Q: What is the target?

A: A MazG-type NTP pyrophosphohydrolase, or its putative catalytic core domain, from Pseudomonadota. The site is a helix near its C-terminus and the loop that follows.

Q: The target sequence is: MNREQYLLVCLAEECAEVAQRVSKALRFGLDEIQPGQKLTNSQRITQELNDLAAVAEMLIADKSIDGLQRGAVDAKKAKVKAFMAYSVQCGTLTPESK

The starting antibody Fv is: VH: QVQLVQSGAEVKKPGASVKVSCKASGYTYTYYLIHWVRQAPGQGLEYMGWIYYEDGATNYAQKFQGRVTMTRDTSISTVYMEVRRLRSDDTAVYYCATSYSGKSVWGQGTLVTVSS VL: DIVMTQSPSSLSASVGDRVTITCRASQNIGKRLHWYQHEPGKAPKLLIYAASKLGGGVTSRFSGSGSGTDFTLTISTLQPEDFATYYCLQLGDLPYTFGGGTKVDIK

Predicted structure:
Amino acid sequence: MNREQYLLVCLAEECAEVAQRVSKALRFGLDEIQPGQKLTNSQRITQELNDLAAVAEMLIADKSIDGLQRGAVDAKKAKVKAFMAYSVQCGTLTPESK
Amino acid sequence: QVQLVQSGAEVKKPGASVKVSCKASGYTYTYYLIHWVRQAPGQGLEYMGWIYYEDGATNYAQKFQGRVTMTRDTSISTVYMEVRRLRSDDTAVYYCATSYSGKSVWGQGTLVTVSS
Amino acid sequence: DIVMTQSPSSLSASVGDRVTITCRASQNIGKRLHWYQHEPGKAPKLLIYAASKLGGGVTSRFSGSGSGTDFTLTISTLQPEDFATYYCLQLGDLPYTFGGGTKVDIK
Repeated sequence: MNREQYLLVCLAEECAEVAQRVSKALRFGLDEIQPGQKLTNSQRITQELNDLAAVAEMLIADKSIDGLQRGAVDAKKAKVKAFMAYSVQCGTLTPESK
Repeated sequence: QVQLVQSGAEVKKPGASVKVSCKASGYTYTYYLIHWVRQAPGQGLEYMGWIYYEDGATNYAQKFQGRVTMTRDTSISTVYMEVRRLRSDDTAVYYCATSYSGKSVWGQGTLVTVSS
Repeated sequence: DIVMTQSPSSLSASVGDRVTITCRASQNIGKRLHWYQHEPGKAPKLLIYAASKLGGGVTSRFSGSGSGTDFTLTISTLQPEDFATYYCLQLGDLPYTFGGGTKVDIK
């Protein structure tokens, strides 16, 4: 396994850690602290995102992948907002009163 | 029950701008869009874009990019749609709309006439 | 942009007829398609959402089907109040786009 392959494995592992922390947050609550731990599930999600970003930055520095692009991020945000509104229409997302 | 009430009909000359208001009454919701749709005489419905009420983010159909601006004033539960550099083919009825719980709520429509 | 091809562009039918209208999307949109009824002088009315779900307060004479690229609106027994123009709207990708419309006239 070369350096690029090794870092891609690390990236995949960090993605899995983020998904696991999100699952625990949904099962037990964002502000829950697991027995024997010091961080909330919310804080652990941020920790795993930082770890993911670190590996991504190493890959970007190696030119194995491109850096994040603001235009693509903003386009995804627009799609997520539209899909949230669609989900409210379909009854799969509960709107909140202000 | 949500209602959308639009501003009245407008007559404009080519090159001018028009700003149509759409006031919401009833529930204020998170995660909702206000859509803008128009219909020119003898034509079908044309989707213009949306504004996300909570933070003012917008998405415009490519045809309207650069000429249309959508804004909102949360203090009076109102969104605005402005079309600049009007042409005669912008003559249409303009609708605002929103949706929730399997329903669609539309404003009454605003006729904008562009003539020299 | 996703192109919605709606057919027919117009049709003539009698009260009591079964009417079928189709929309085809230029790419897969899953079930993210709505059907609207539009009478001149009124705002559009939602009939069907998410390809097949009946809008609130809409009579069960209307039904929708389809997934992916091909979608159908059916009026089982046409009534006098159903003479209008019908539009599909795709919500599969931004920007949202309407089909060209189908005018249903009495004959």

How should I read the answers?

A: All structures and binding outcomes here are computed, not measured. Numbering is sequential along each chain. Binder residues are marked VH or VL, and unmarked ones are the target's. Each variant is compared with the parent sequence, the best design so far.

Q: VH Y52 packs on K81, while VL H34 and VL L91 pack on Y86. Would you expect VH Y52R, VL H34Y and VL L91R to help engagement?

A: No, they should greatly hinder it, and no reliable pose emerges. Arginine beside K81 may be repelled, though any of the three could be responsible.

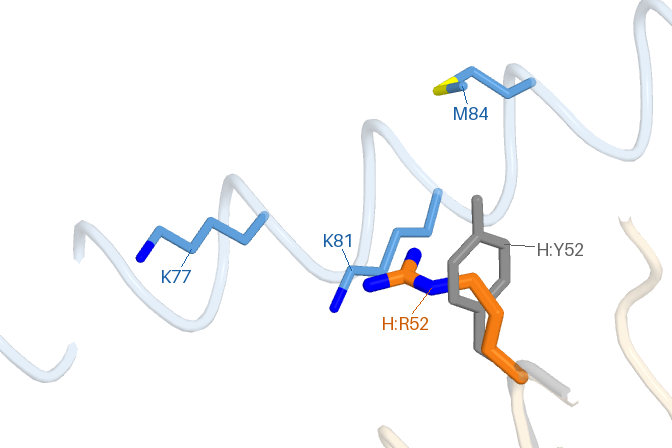
VH Y52R laid onto the parent's pose near K77, K81 and M84, with the old side chain gray, the new one orange and the target blue. In every panel, a dashed line is a polar contact in that particular model; only those that persist from model to model count as bonds in the text.

Q: VH T30 hydrogen-bonds to the E96 backbone, VH L33 packs on A82 and A85, and VL L91 on Y86. Rate VH T30V, VH L33T and VL L91M: helps, hurts, or neutral?

A: Hurts badly, in the prediction, leaving the placement uncertain. Valine lacks threonine's hydroxyl, and threonine may cover the alanines less well than leucine.

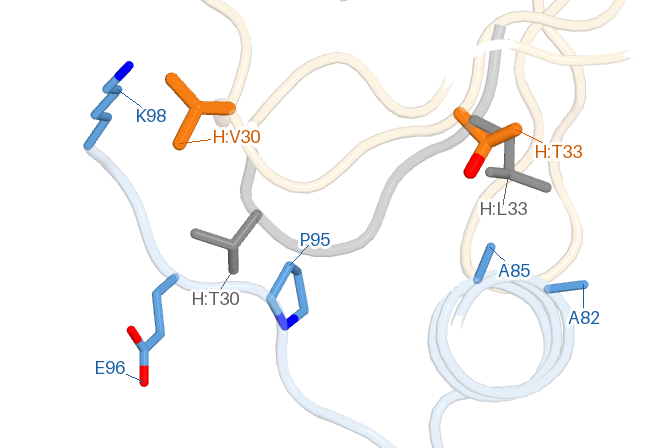
VH T30V and VH L33T laid onto the parent's pose near A82, A85 and E96.

Q: VH A57 touches K81, and VL R32 lies against F83 and Y86. Might the VH A57E, VL R32F variant bind more poorly?

A: Yes, much poorer binding is expected. Both look chemically plausible, but without a dependable pose the cause is unclear.

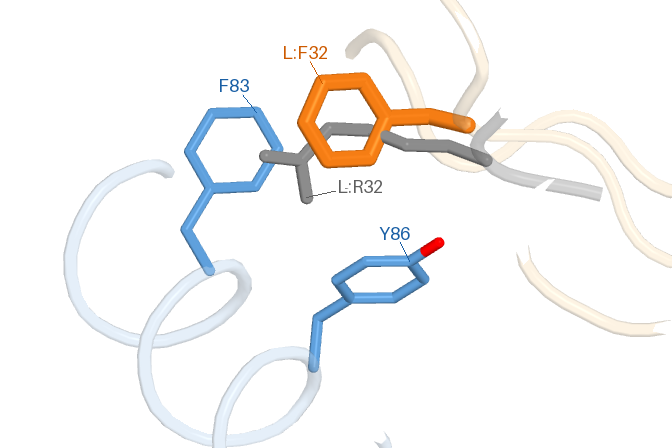
VL R32F with F83 and Y86.

Q: Do VH T30A and VL R32W, at those E96 and F83/Y86 contacts, impair binding?

A: Yes, predicted binding is severely impaired, with no settled pose. The missing hydroxyl or tryptophan's bulk could be the cause.

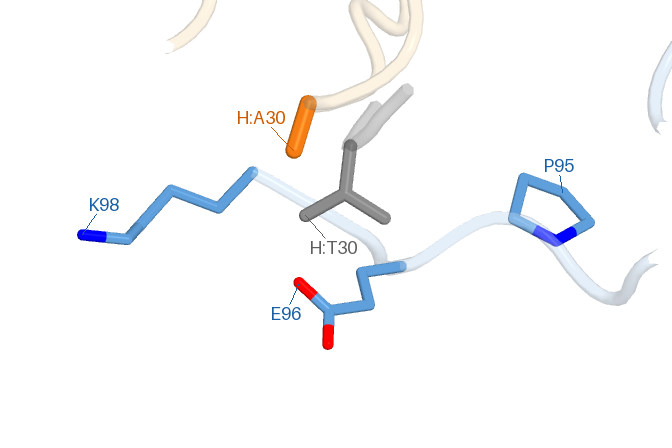
VH T30A with P95, E96 and K98.

Q: VH L33 covers A82 and A85, VL H34 meets Y86, and VL Y96 grazes A82. How do VH L33R, VL H34Y and VL Y96F alter the interaction?

A: The modelled interaction is greatly diminished, and no clear arrangement emerges. Burying a charge against two alanines is probably costly.

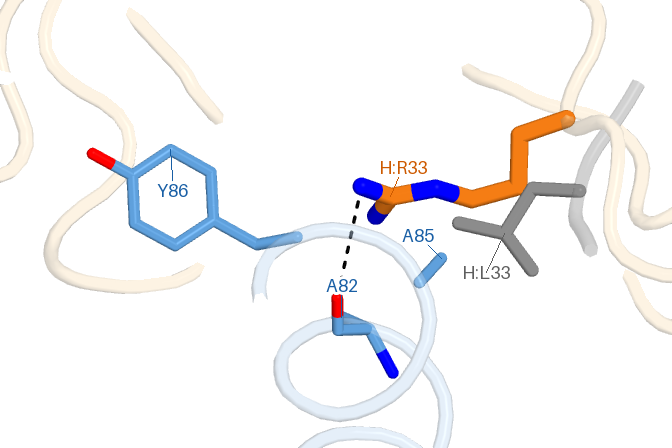
VH L33R with A82, A85 and Y86.

Q: VH A57 touches K81, VL R32 meets F83 and Y86, and VL G92 has no steady contact. Would you expect VH A57Q, VL R32Y and VL G92R to help?

A: Yes, they should help, and this becomes the parent sequence. VH Q57 hydrogen-bonds to K81 and the D74 backbone and packs on A78, plausibly because its amide both donates and accepts hydrogen bonds. VL Y32 keeps both aromatic contacts, while VL R92 only brushes F83. VH K103 gains a hydrogen bond to Q89, though the VL D93 salt bridge to K79 goes.

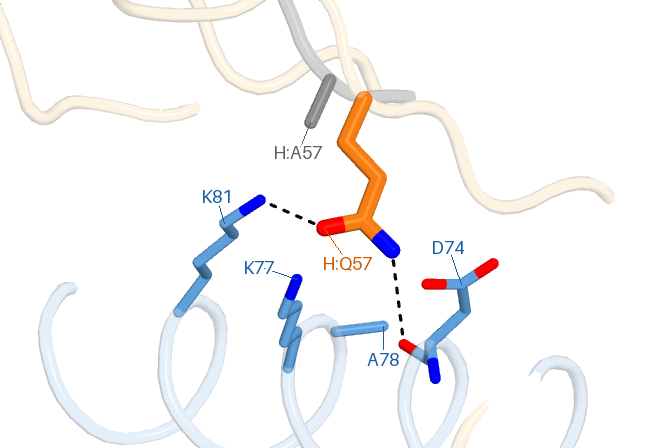
VH A57Q with D74, K77, A78 and K81.

Q: VH Y29 packs on P95, VH Q57 bonds to D74 and K81, VL R92 brushes F83, and VL L94 covers A78 and K79. Rate VH Y29E, VH Q57W, VL R92W and VL L94Y.

A: They are predicted to hurt greatly, giving no trustworthy pose. Three larger rings may crowd the helix, and tryptophan cannot reproduce the amide's bonding.

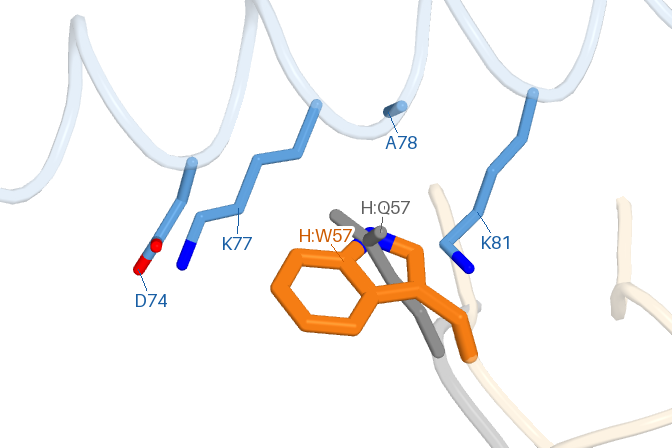
VH Q57W with D74, K77, A78 and K81.

Q: Might VH Y29W and VL L94F, replacing the contacts with P95 and A78/K79, weaken binding?

A: Yes, poorer binding is expected. VH W29 only skims E96, VL F94 has no steady contact, and VL L91 loses Y86. The bigger rings seem to fit less well.

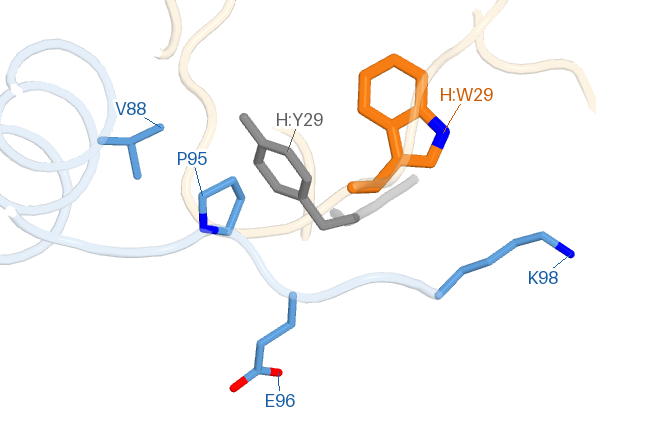
VH Y29W with V88, P95 and E96.

Q: VH Q57 bonds to D74 and K81; VL H34 packs on Y86 and now bonds to Q89. Do VH Q57M and VL H34N impair binding?

A: Yes, predicted binding is impaired. VH M57 packs on K77, A78 and K81 without hydrogen bonds, and VL N34 hardly reaches Q89. The lost polar contacts probably matter.

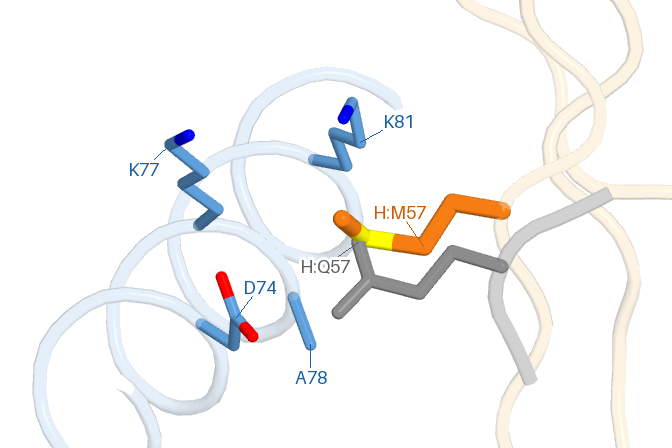
VH Q57M with D74, K77, A78 and K81.

Q: Besides VH Q57's bonds, VH S101 pairs with the V88 backbone and VL R92 brushes F83. How do VH Q57A, VH S101N and VL R92G alter the interaction?

A: It is diminished in the prediction. VH N101 adds a backbone bond to Q89 and the K79 salt bridge returns, but VH A57 touches only K81, and VH K103 and VL H34 release Q89. Those losses apparently outweigh the gains.

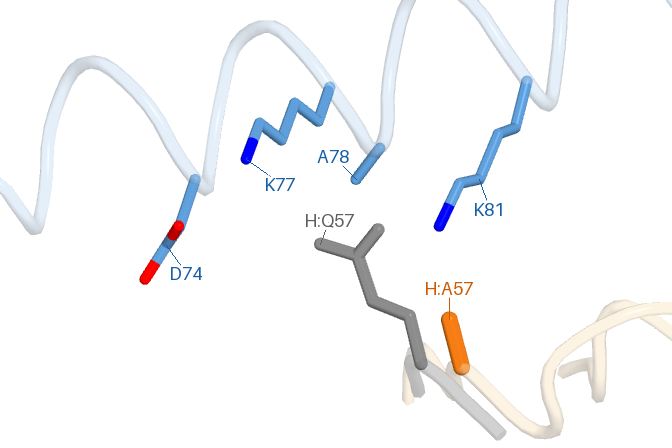
VH Q57A with D74, K77, A78 and K81.

Q: VL Y32 packs on F83 and Y86, VL L91 on Y86, and VL L94 on A78 and K79. Would you expect VL Y32R, VL L91G and VL L94Y to help?

A: No, they should strongly hinder engagement, and the pose becomes unreliable. Glycine may leave a cavity beside Y86, among other possible causes.

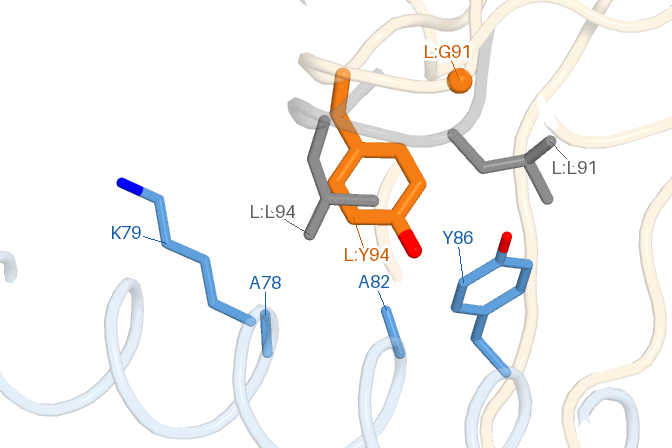
VL L94Y and VL L91G with A78, K79, A82 and Y86.

Q: VH W50 rests on A78, and VL H34 meets Y86 and Q89. Rate VH W50I with VL H34T.

A: The pair is predicted to hurt badly, with no convincing placement. Shorter, branched side chains probably cannot fill the space those rings occupy.

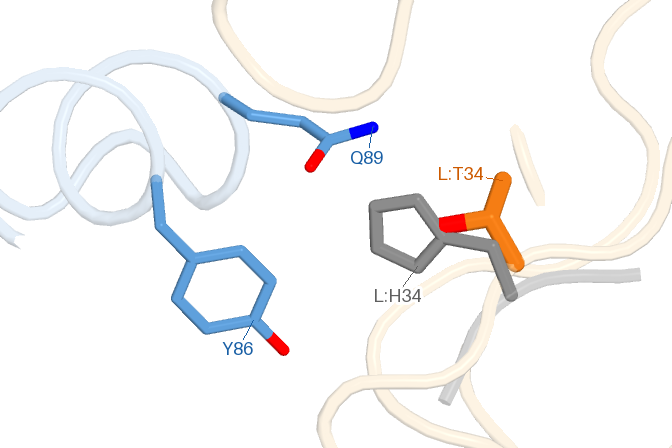
VL H34T with Y86 and Q89.

Q: VH S99 packs on Q89, VH Y100 grazes V88 and Q89, VH G102 pairs with the Q89 backbone, and VL Y96 grazes A82. Might VH S99G, VH Y100H, VH G102K and VL Y96H weaken binding?

A: No, this variant should bind better, and it becomes the parent sequence. VH K102 keeps the backbone bond and the other three touch only lightly, so the contacts do not explain the gain.

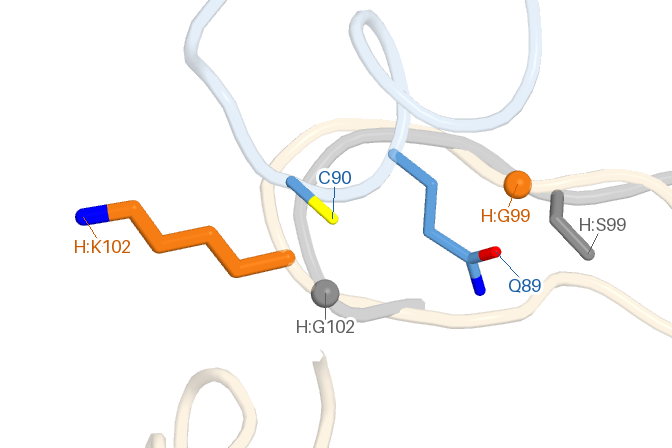
VH G102K and VH S99G with Q89 and C90.

Q: VH Y29 packs on P95 and VH L33 on A85, while VH S101 grazes V88 and Q89, and VL R92 grazes F83. Do VH Y29V, VH L33F, VH S101I and VL R92G impair binding?

A: Yes, predicted binding is severely impaired. VH F33 spans K81, A82 and A85, and VH I101 reaches G91, but VH V29 loses P95. Extra contacts need not mean a better fit; phenylalanine may be too bulky here.

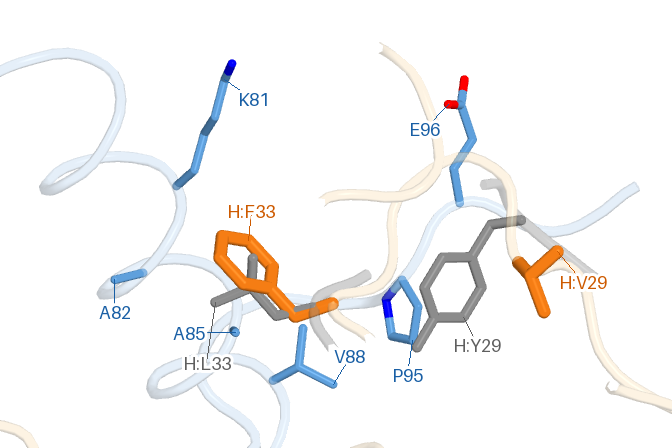
VH L33F and VH Y29V with K81, A82, A85 and P95.

Q: VH Y53 has no steady contact, and VH S101 grazes V88 and Q89. How do VH Y53P and VH S101Y alter the interaction?

A: The modelled interaction is enhanced, making this the parent sequence. VH Y101 packs on C90 and G91, where glycine likely leaves room for a ring. VH P53 makes no steady contact but may reshape its loop. VH Y32 now covers V88 and P95, as VH Y29 lets go of P95.

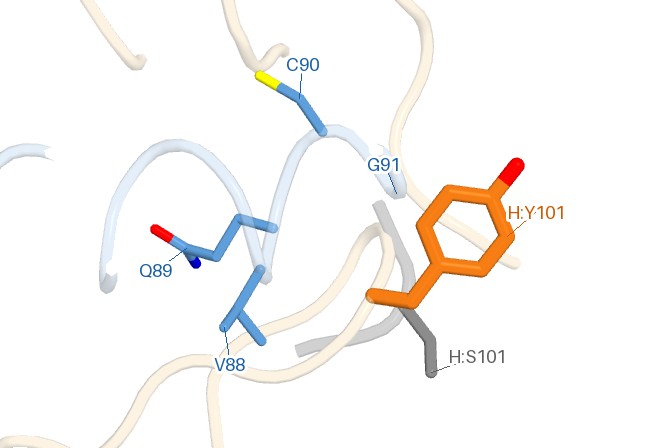
VH S101Y with V88, Q89, C90 and G91.

Q: VH G99 grazes V88 and Q89, VH Y101 covers C90 and G91, and VH K102 pairs with the Q89 backbone. Would you expect VH G99S, VH Y101S and VH K102G to help?

A: No, they should hinder engagement. VH S99 and VH G102 bond to Q89, but VH K103 and VL H34 lose their bonds to it. VH S101 leaves C90 and G91 uncovered, which probably contributes.

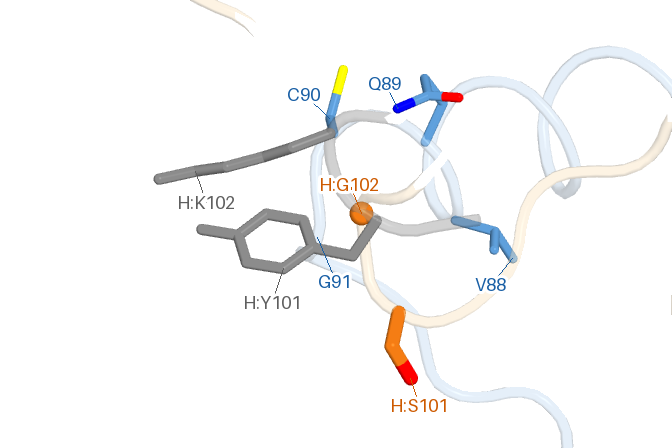
VH Y101S and VH K102G with V88, Q89, C90 and G91.

Q: Which design is best overall?

A: The parent sequence carrying VH Y53P, A57Q, S99G, Y100H, S101Y and G102K, with VL R32Y, G92R and Y96H. It is predicted to bind far better than the start, with a confident interface.

Its sequence is: VH: QVQLVQSGAEVKKPGASVKVSCKASGYTYTYYLIHWVRQAPGQGLEYMGWIYPEDGQTNYAQKFQGRVTMTRDTSISTVYMEVRRLRSDDTAVYYCATGHYKKSVWGQGTLVTVSS VL: DIVMTQSPSSLSASVGDRVTITCRASQNIGKYLHWYQHEPGKAPKLLIYAASKLGGGVTSRFSGSGSGTDFTLTISTLQPEDFATYYCLQLRDLPHTFGGGTKVDIK

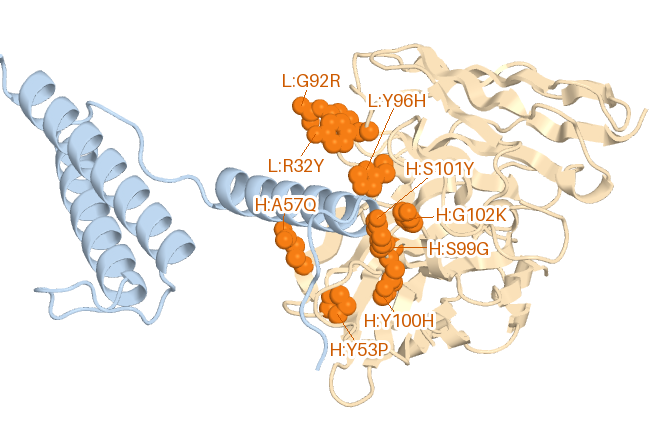
The final complex, with the target pale blue, the binder pale orange and the mutated side chains as orange spheres.

Q: What does this target want from a binder?

A: The predictions favor surrounding K81 with an acid at VH D55, an amide at VH Q57 that also reaches D74, and rings at VH W50 and VH Y52. Leucines at VH L33 and VL L94 suit the helix's alanines. VL Y32 covers F83 and Y86, while VL H34 links Y86 to Q89, which also bonds to the backbone of VH K102 and VH K103. Tyrosines, including VH Y32 and VH Y101, cover V88, C90, G91 and P95.

The predictions disfavor losing that amide, putting bulkier rings at VL position 94, or replacing VH L33, VL H34 or VL L91. Because mutations always come in groups here, each single-position preference remains an inference.